# Binding the helices and loops of a PIN domain

A tyrosine marks this site on a PIN domain-containing protein from Acidobacteriota. It sits on a helix beside a hydrophobic patch and a stretch of loop, offering both a ring for packing and a hydroxyl for hydrogen bonding. Our binder is a helical miniprotein of 94 residues.

Target sequence: MSYFTYDTSVIISRKLADLPGLPGSFLMSAVVLMELTASARDDSERKLYERLFRQYQQDNSLIVPDDDDWLLASRILFWLTQGRRRTARGKLKRMPTGAAQRMALDVLIAVSARRWKATVVTENYDDFKAIQRYCNTKVAKASDFFRRR

Starting binder: NKKLVRELNKMYKDAKRILTKILISYGYSKKEAKRLAKKKVDKQQKKQDKILAEFLKQPGISEQEAKIFKKNQMLYLYLAIIEYRRELKAKRAQ

Modelled complex:
């Protein structure tokens, strides 16, 4: 069975009309639920996200980073900071440390999904492609993923 | 598959109760809150039943696949409730 998970961008942007992309092989990222819960506008929304967390937890369908995932994530963030990008003039330029750190949650989502061999479906494909240079993770563009259905 | 359908129907019942409580907290009467919650959840269930019908066409659905499917249906139902709730708050702010 092929597993997949969504990053936060997919959950925020996708409507129920896109439901054909949710077969019985979907797993929930605990990092994504953390982001959603933190973004709740009041206690009522927070409680709904917590009910979802408990349901995925009870059925062992919650993707949770382990200690090795945290260590790998720290390495990837370091490598993203040291990574160089060509400018329009071809000059190599290092990414600022703050830019790499803003990707910390995306890195955790990608790294933790690896143990399940789950494909990360995202609206932020380029960010996950950058992470993919440093870890063996599967990534799918949301537009491609939902179109195949 | 009867177990999955029964569990989903319980999920929709629970959602109506939750949304009713939210609407009461917005100042709706108990009667009107129940009516609006039923209307919204029933409309959402019609949309999600189409996906349930396609899911049930698969041969040999395992217990684990059914549990995952139920959780995904719960995710979409809760997101729809959150969206509806935010729409109502935006309307009241006008």
């Amino acid at each position: 069975m092929s597993y997949f998970t969504y990053d936060t961008s997919v959950i925020i942007s996708r409507k129920l009309a896109d439901l054909p992309g949710l077969p019985g092989s979907f797993l929930m990222s605990a990092v994504v639920l953390m982001e959603l819960t933190a973004s709740a506008r009041d206690d009522s929304e927070r409680k709904l996200y917590e009910r979802l967390f408990r349901q995925y937890q009870q059925d062992n369908s919650l993707i949770v980073p382990d200690d090795d995932d945290w260590l790998l994530a720290s390495r990837i963030l370091f490598w993203l900071t040291q990574g160089r990008r060509r400018t329009a003039r071809g000059k190599l330029k290092r990414m600022p440390t703050g830019a790499a750190q803003r990707m910390a949650l995306d890195v955790l989502i990608a790294v933790s999904a690896r143990r399940w061999k789950a494909t990360v479906v995202t609206e932020n494909y380029d960010d996950f492609k950058a992470i993919q240079r440093y870890c063996n993770t599967k990534v799918a563009k949301a537009s491609d993923f939902f179109r195949r259905r | 598959n009867k177990k999955l359908v029964r569990e989903l129907n319980k999920m929709y019942k629970d959602a109506k109760r939750i949304l009713t409580k939210i609407l009461i907290s917005y100042g709706y009467s108990k009667k009107e809150a129940k009516r609006l919650a039923k209307k919204k959840v029933d409309k959402q269930q019609k949309k999600q039943d189409k996906i349930l019908a396609e899911f049930l066409k698969q041969p040999g659905i395992s217990e684990q696949e059914a549990k995952i499917f139920k959780k995904n249906q719960m995710l979409y139902l809760y997101l729809a409730i959150i969206e509806y709730r935010r729409e109502l708050k935006a309307k009241r702010a006008q």

Nothing here is measured: all structures and effects on binding come from a model. The tyrosine is target Y56, and the binder meets the site mainly through its third helix. Every replacement is in the binder, and each mutant is compared with the running best, initially the starting design.

## The hydrophobic patch and its edges

The first mutant combines N72Q and L79F, both in helix 3. Binder N72 packs against target L22 and F26 and hydrogen-bonds to Y56, while binder L79 touches target I11. Predicted affinity decreases. F79 reaches target I11, L16, L36, Y49 and L52, but Q72 only grazes its partners and loses the hydrogen bond. That loss may outweigh the added packing, though the two effects cannot be separated.

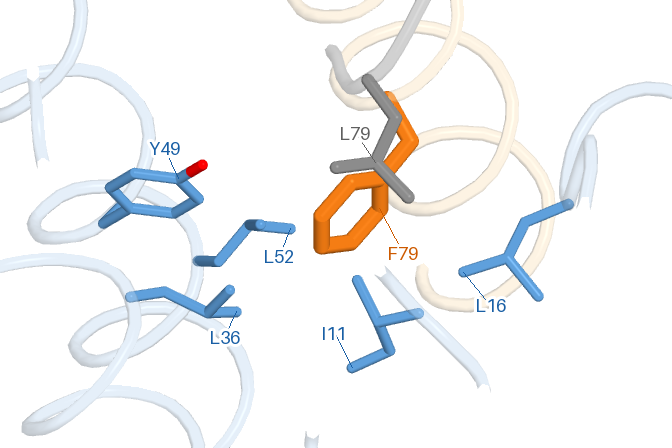
L79F, with the old side chain in gray, the new one in orange and target I11, L16, L36, Y49 and L52 in blue. The close-ups each come from a single predicted structure, whose polar contacts are dashed; the description keeps to bonds found in a majority of the models.

Next come L75F and R85E. Binder L75 rests on target F26, M28 and L52, and binder R85 forms salt bridges with target D42 and E45. The pair is expected to enhance affinity, and both enter the running best. F75 adds target Y6, I11 and L22 to its contacts. E85 hydrogen-bonds to target S44 but faces like charges at D42 and E45. Fuller hydrophobic packing is a plausible explanation, although neither replacement is tested alone.

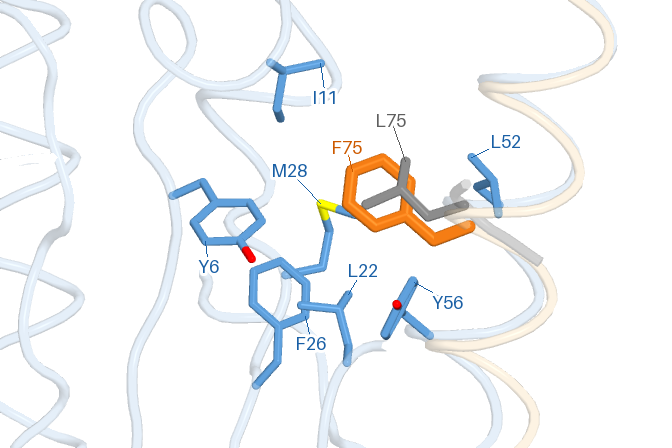
L75F among target Y6, I11, L22, F26, M28, L52 and Y56.

Y78E replaces a binder ring lying across target L48, R51 and L52. The mutant is far less likely to bind, by the model, and has no reliable bound arrangement. Glutamate might in principle pair with R51, but it is probably a poor cover for two leucines.

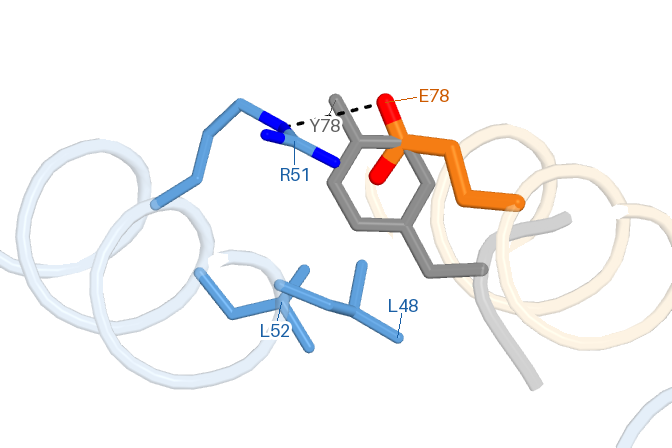
Y78E beside target L48, R51 and L52.

F75H alters the binder ring surrounded by target Y6, I11, L22, F26, M28 and L52. Predicted affinity falls sharply, and the model cannot place the binder with confidence. Leucine and phenylalanine both fit here, suggesting that the patch needs a nonpolar side chain. Burying histidine's nitrogens without partners is costly.

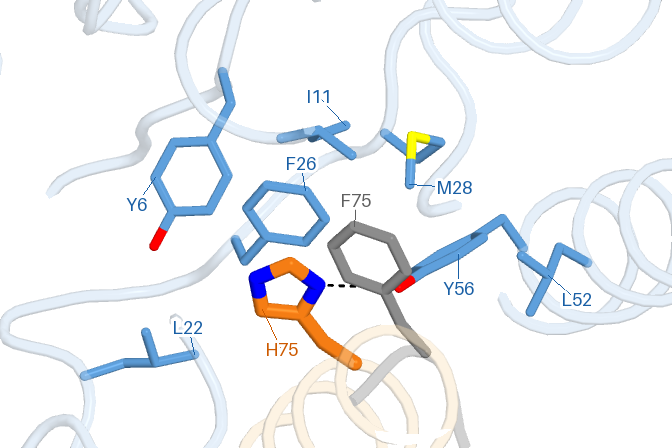
F75H with target I11, L22, F26, M28 and L52.

With L79K, we change a binder leucine that now touches target I11 and L16. Predicted affinity increases, and K79 is carried forward. The lysine packs along target L16 and L19 and hydrogen-bonds to the backbone of I11. It seems to suit this boundary because its carbon chain covers nonpolar surface while its amine reaches a carbonyl.

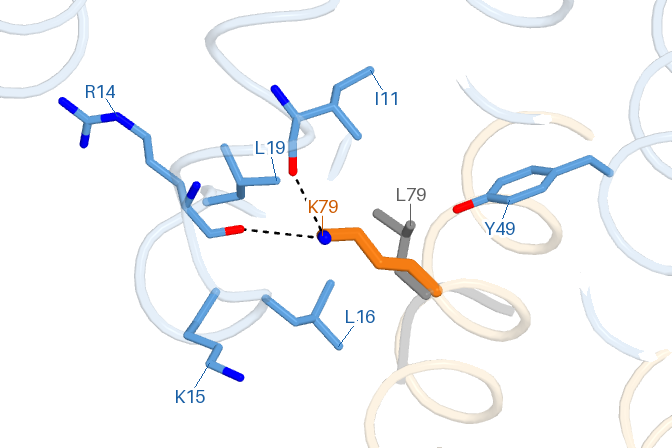
L79K near target I11, R14, K15, L16 and L19.

## The helical face and the neighbourhood of L16

Binder M74 lies against target L52 and Q55, and the next mutant carries M74K. This is expected to reduce affinity greatly. K74 keeps both contacts and even adds a hydrogen bond to Q55, so the contacts do not explain the drop. One possibility is the cost of holding a charge beside L52.

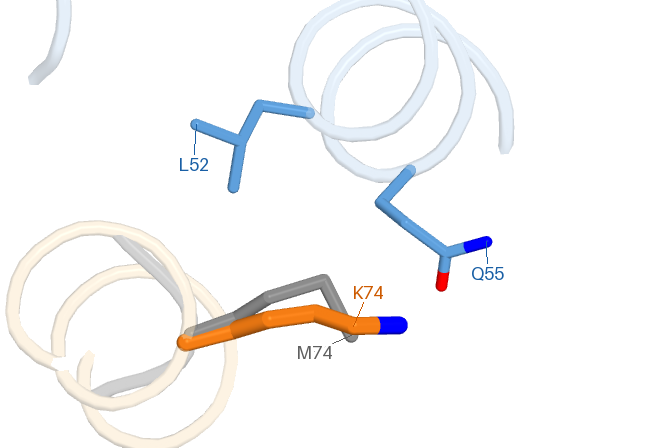
M74K against target L52 and Q55.

In helix 2, Q44N shortens a binder side chain that only brushes target L16. Predicted affinity decreases. N44 makes the same faint contact, but elsewhere binder I22 leaves target S44, and binder Y26 and Y76 lose hydrogen bonds to target D42 and the L16 backbone, respectively. The effect may be an indirect shift in how the binder sits.

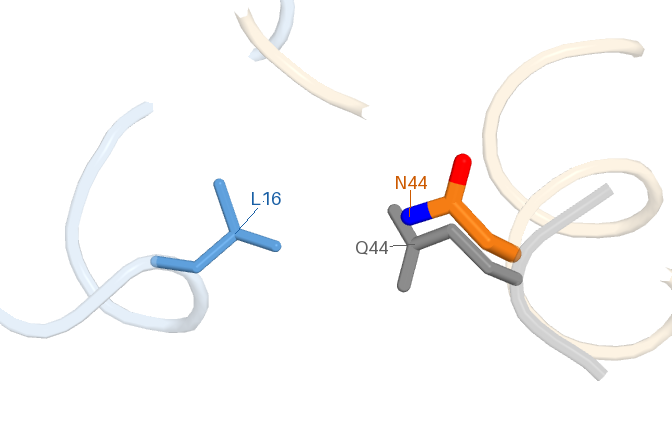
Q44N near target L16.

K79H exchanges the binder lysine that bonds to the target I11 backbone and lies along L16 and L19. By the model, binding becomes much less likely. H79 touches target L16 and Y49 but makes no bond to I11, and binder E83 loses its hydrogen bond to the L16 backbone. The short, rigid ring probably offers neither lysine's reach nor leucine's nonpolar surface.

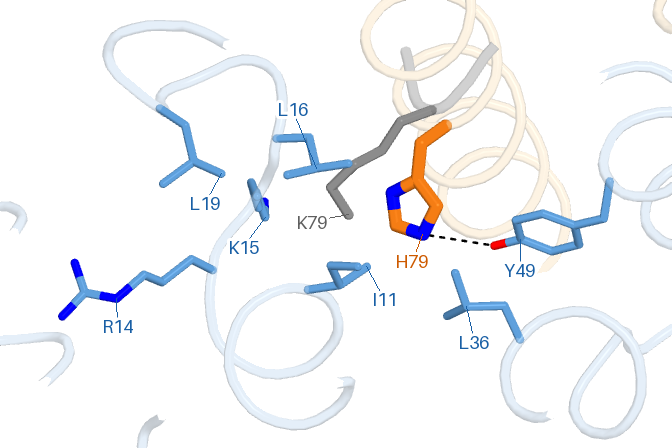
K79H with target I11, L16, L19 and Y49.

## The target's loops

In the running best, binder N72 packs on target L22 and F26 and hydrogen-bonds to Y56 and the backbone of P23 and F26. N72W puts a large ring there and is expected to reduce affinity. W72 reaches target Y6, I11, F26 and M28 but makes none of those hydrogen bonds. Extra packing apparently cannot make up for them.

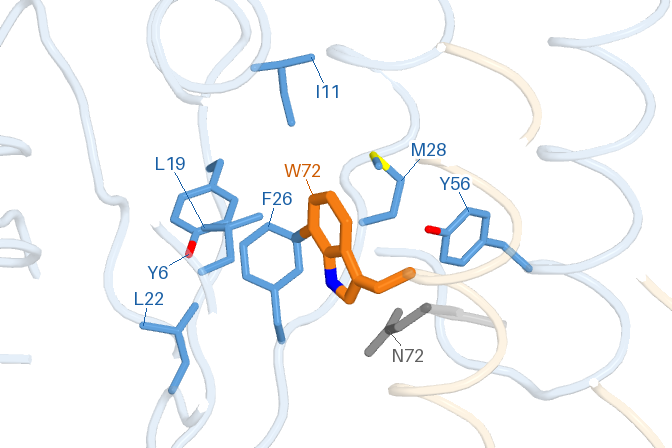
N72W among target Y6, I11, F26, M28 and Y56.

N72I substitutes a branched hydrocarbon for the same amide, with its bonds to the target loop and Y56. Predicted affinity drops steeply, and no convincing complex emerges. Isoleucine is close to asparagine in size, but its side chain cannot hydrogen-bond. Together with the glutamine and tryptophan mutants, this suggests that both polar chemistry and exact reach matter.

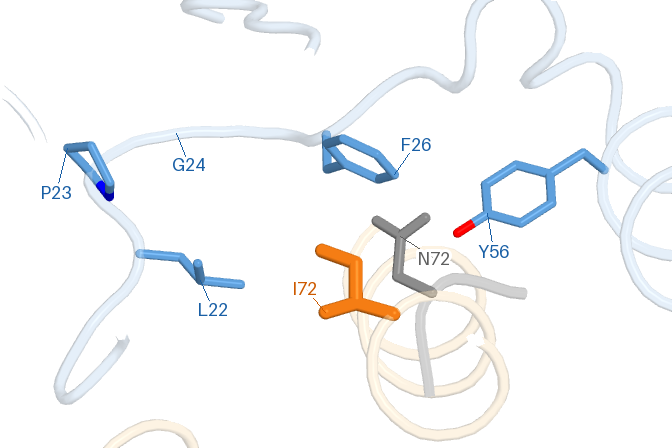
N72I beside target L22, P23, G24, F26 and Y56.

A80K enlarges a binder alanine that makes only glancing contact with target L16. The mutant is much less likely to bind, by the model. K80 finds no lasting partner, binder Q73 loses its bond to the target L22 backbone, and binder F75 leaves target L22 and Y56. The long, charged side chain may unsettle the helix's position, though the contacts show no direct cause.

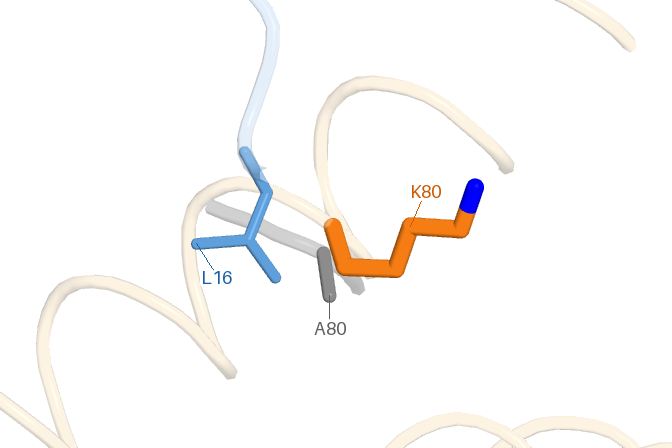
A80K near target L16.

Binder E83 hydrogen-bonds to the backbone of target L16, and E83K reverses its charge. A large decrease in affinity is predicted. K83 holds no stable contact, and binder F69, Q73 and Y76 also lose loop contacts. Lysine's amine cannot accept a bond from a backbone NH, and nearby target R14 and K15 may repel it.

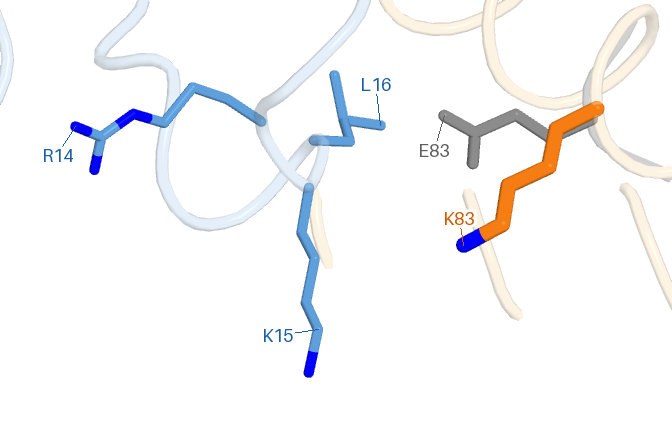
E83K beside target R14, K15 and L16.

E65D removes one methylene from a binder glutamate that touches target M1. This is expected to reduce affinity. D65 still touches M1, but binder N72 loses its hold on target L22 and P23, and binder Q73 its bond to the L22 backbone. Aspartate favors helices less than glutamate does, which might disturb this part of helix 3.

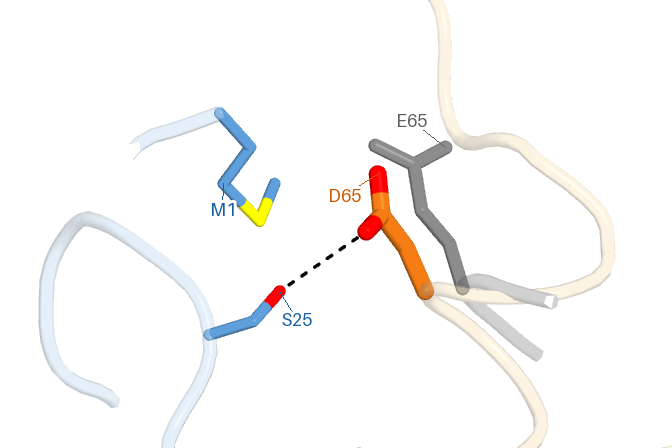
E65D near target M1 and S25.

## Around Y56, D59 and R51

Binder K71 packs on target Q55 and Y56, bonds to Y56 through its own backbone and forms a salt bridge with D59. K71S is expected to enhance affinity and joins the running best. S71 keeps the Y56 contacts and hydrogen-bonds to target D59 and S61. Binder K70 takes over the salt bridge, and binder Q64 bonds to the target N60 backbone. The smaller side chain probably lets the helix settle into a closer polar network.

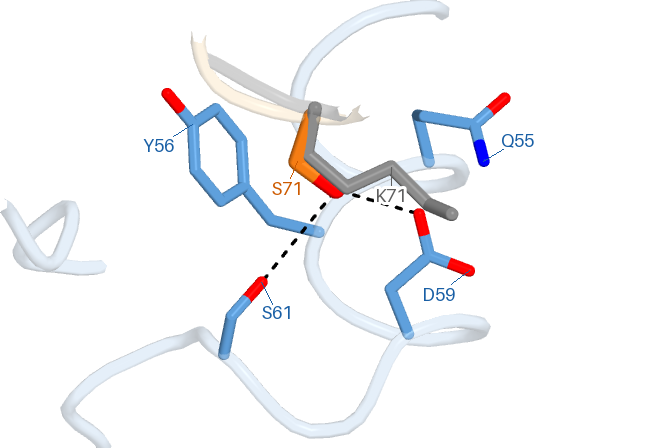
K71S with target Q55, Y56, D59 and S61.

Another mutant pairs I68W with N72V. Binder I68 sits on target G24, L27 and S61, and binder N72 bonds to the target loop and Y56. Predicted affinity decreases greatly. W68 lies instead against target M1, Y3 and S25, while V72 keeps the packing on L22 and F26 without the hydrogen bonds. Binder Q64 and S71 lose bonds too. The result fits the other replacements of N72, but tryptophan's bulk may also contribute.

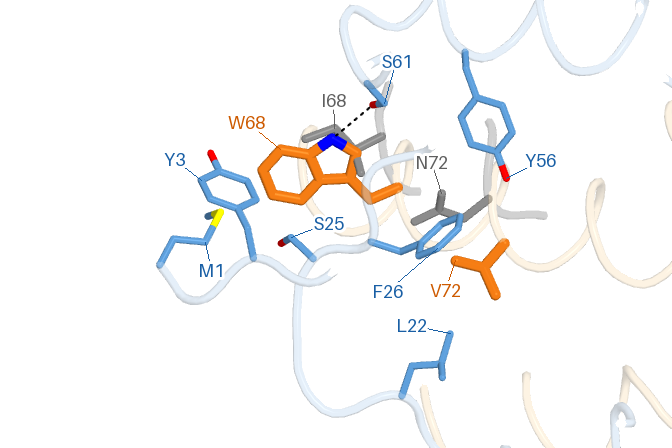
I68W and N72V with target M1, Y3, L22, S25, F26, Y56 and S61.

I18M and K70H change a helix 1 residue touching target R51 and the lysine paired with target D59. Predicted affinity is essentially unchanged, so neither is kept. M18 adds a contact with target L48, while H70 trades the salt bridge for packing on target Q55. The effects may both be small, or they may cancel.

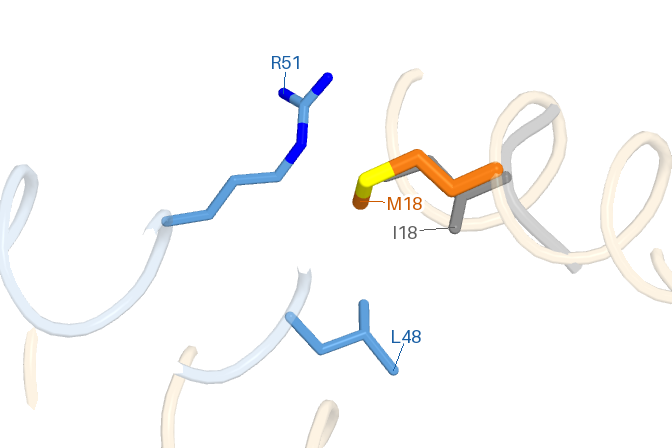
I18M beside target L48 and R51.

## The interface as a whole

The best design carries K71S, L75F, L79K and R85E. Its interface is confidently modelled, and its predicted affinity is far higher than that of the starting design.

Final binder: NKKLVRELNKMYKDAKRILTKILISYGYSKKEAKRLAKKKVDKQQKKQDKILAEFLKQPGISEQEAKIFKSNQMFYLYKAIIEYERELKAKRAQ

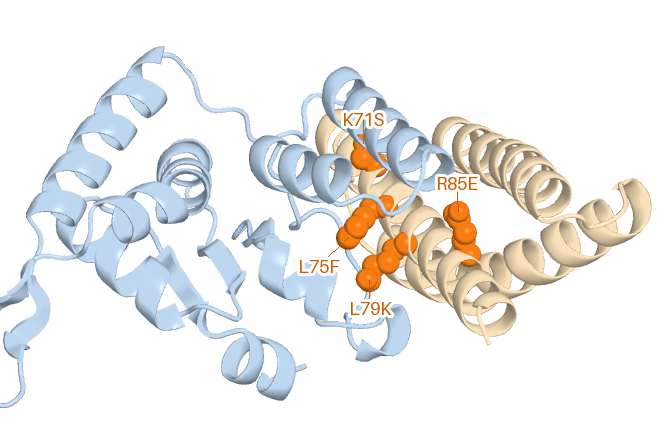
The final complex, with the target in pale blue, the binder in pale orange and side chains that differ from the start as orange spheres.

The predictions favor a nonpolar centre on helix 3: phenylalanine at binder position 75 against target I11, L22, M28, L52 and Y56, with methionine at 74 and tyrosine at 78 covering the helix around target L52.

Around that centre, they favor well-placed hydrogen bonds, often to the target's backbone. Binder position 72 calls for asparagine to link the loop with Y56, and 71 for a small serine beside target D59 and S61. Lysine at 79 and glutamate at 83 engage the target from I11 to L16. Binder E85 arrives only together with F75, so its own value is unknown.

The model argues against charged or strongly polar replacements at 74, 75 and 78, histidine at 79, lysine at 80 or 83, and shortening Q44 or E65. It also disfavors giving up the hydrogen bonds of N72, even in exchange for more hydrophobic contact.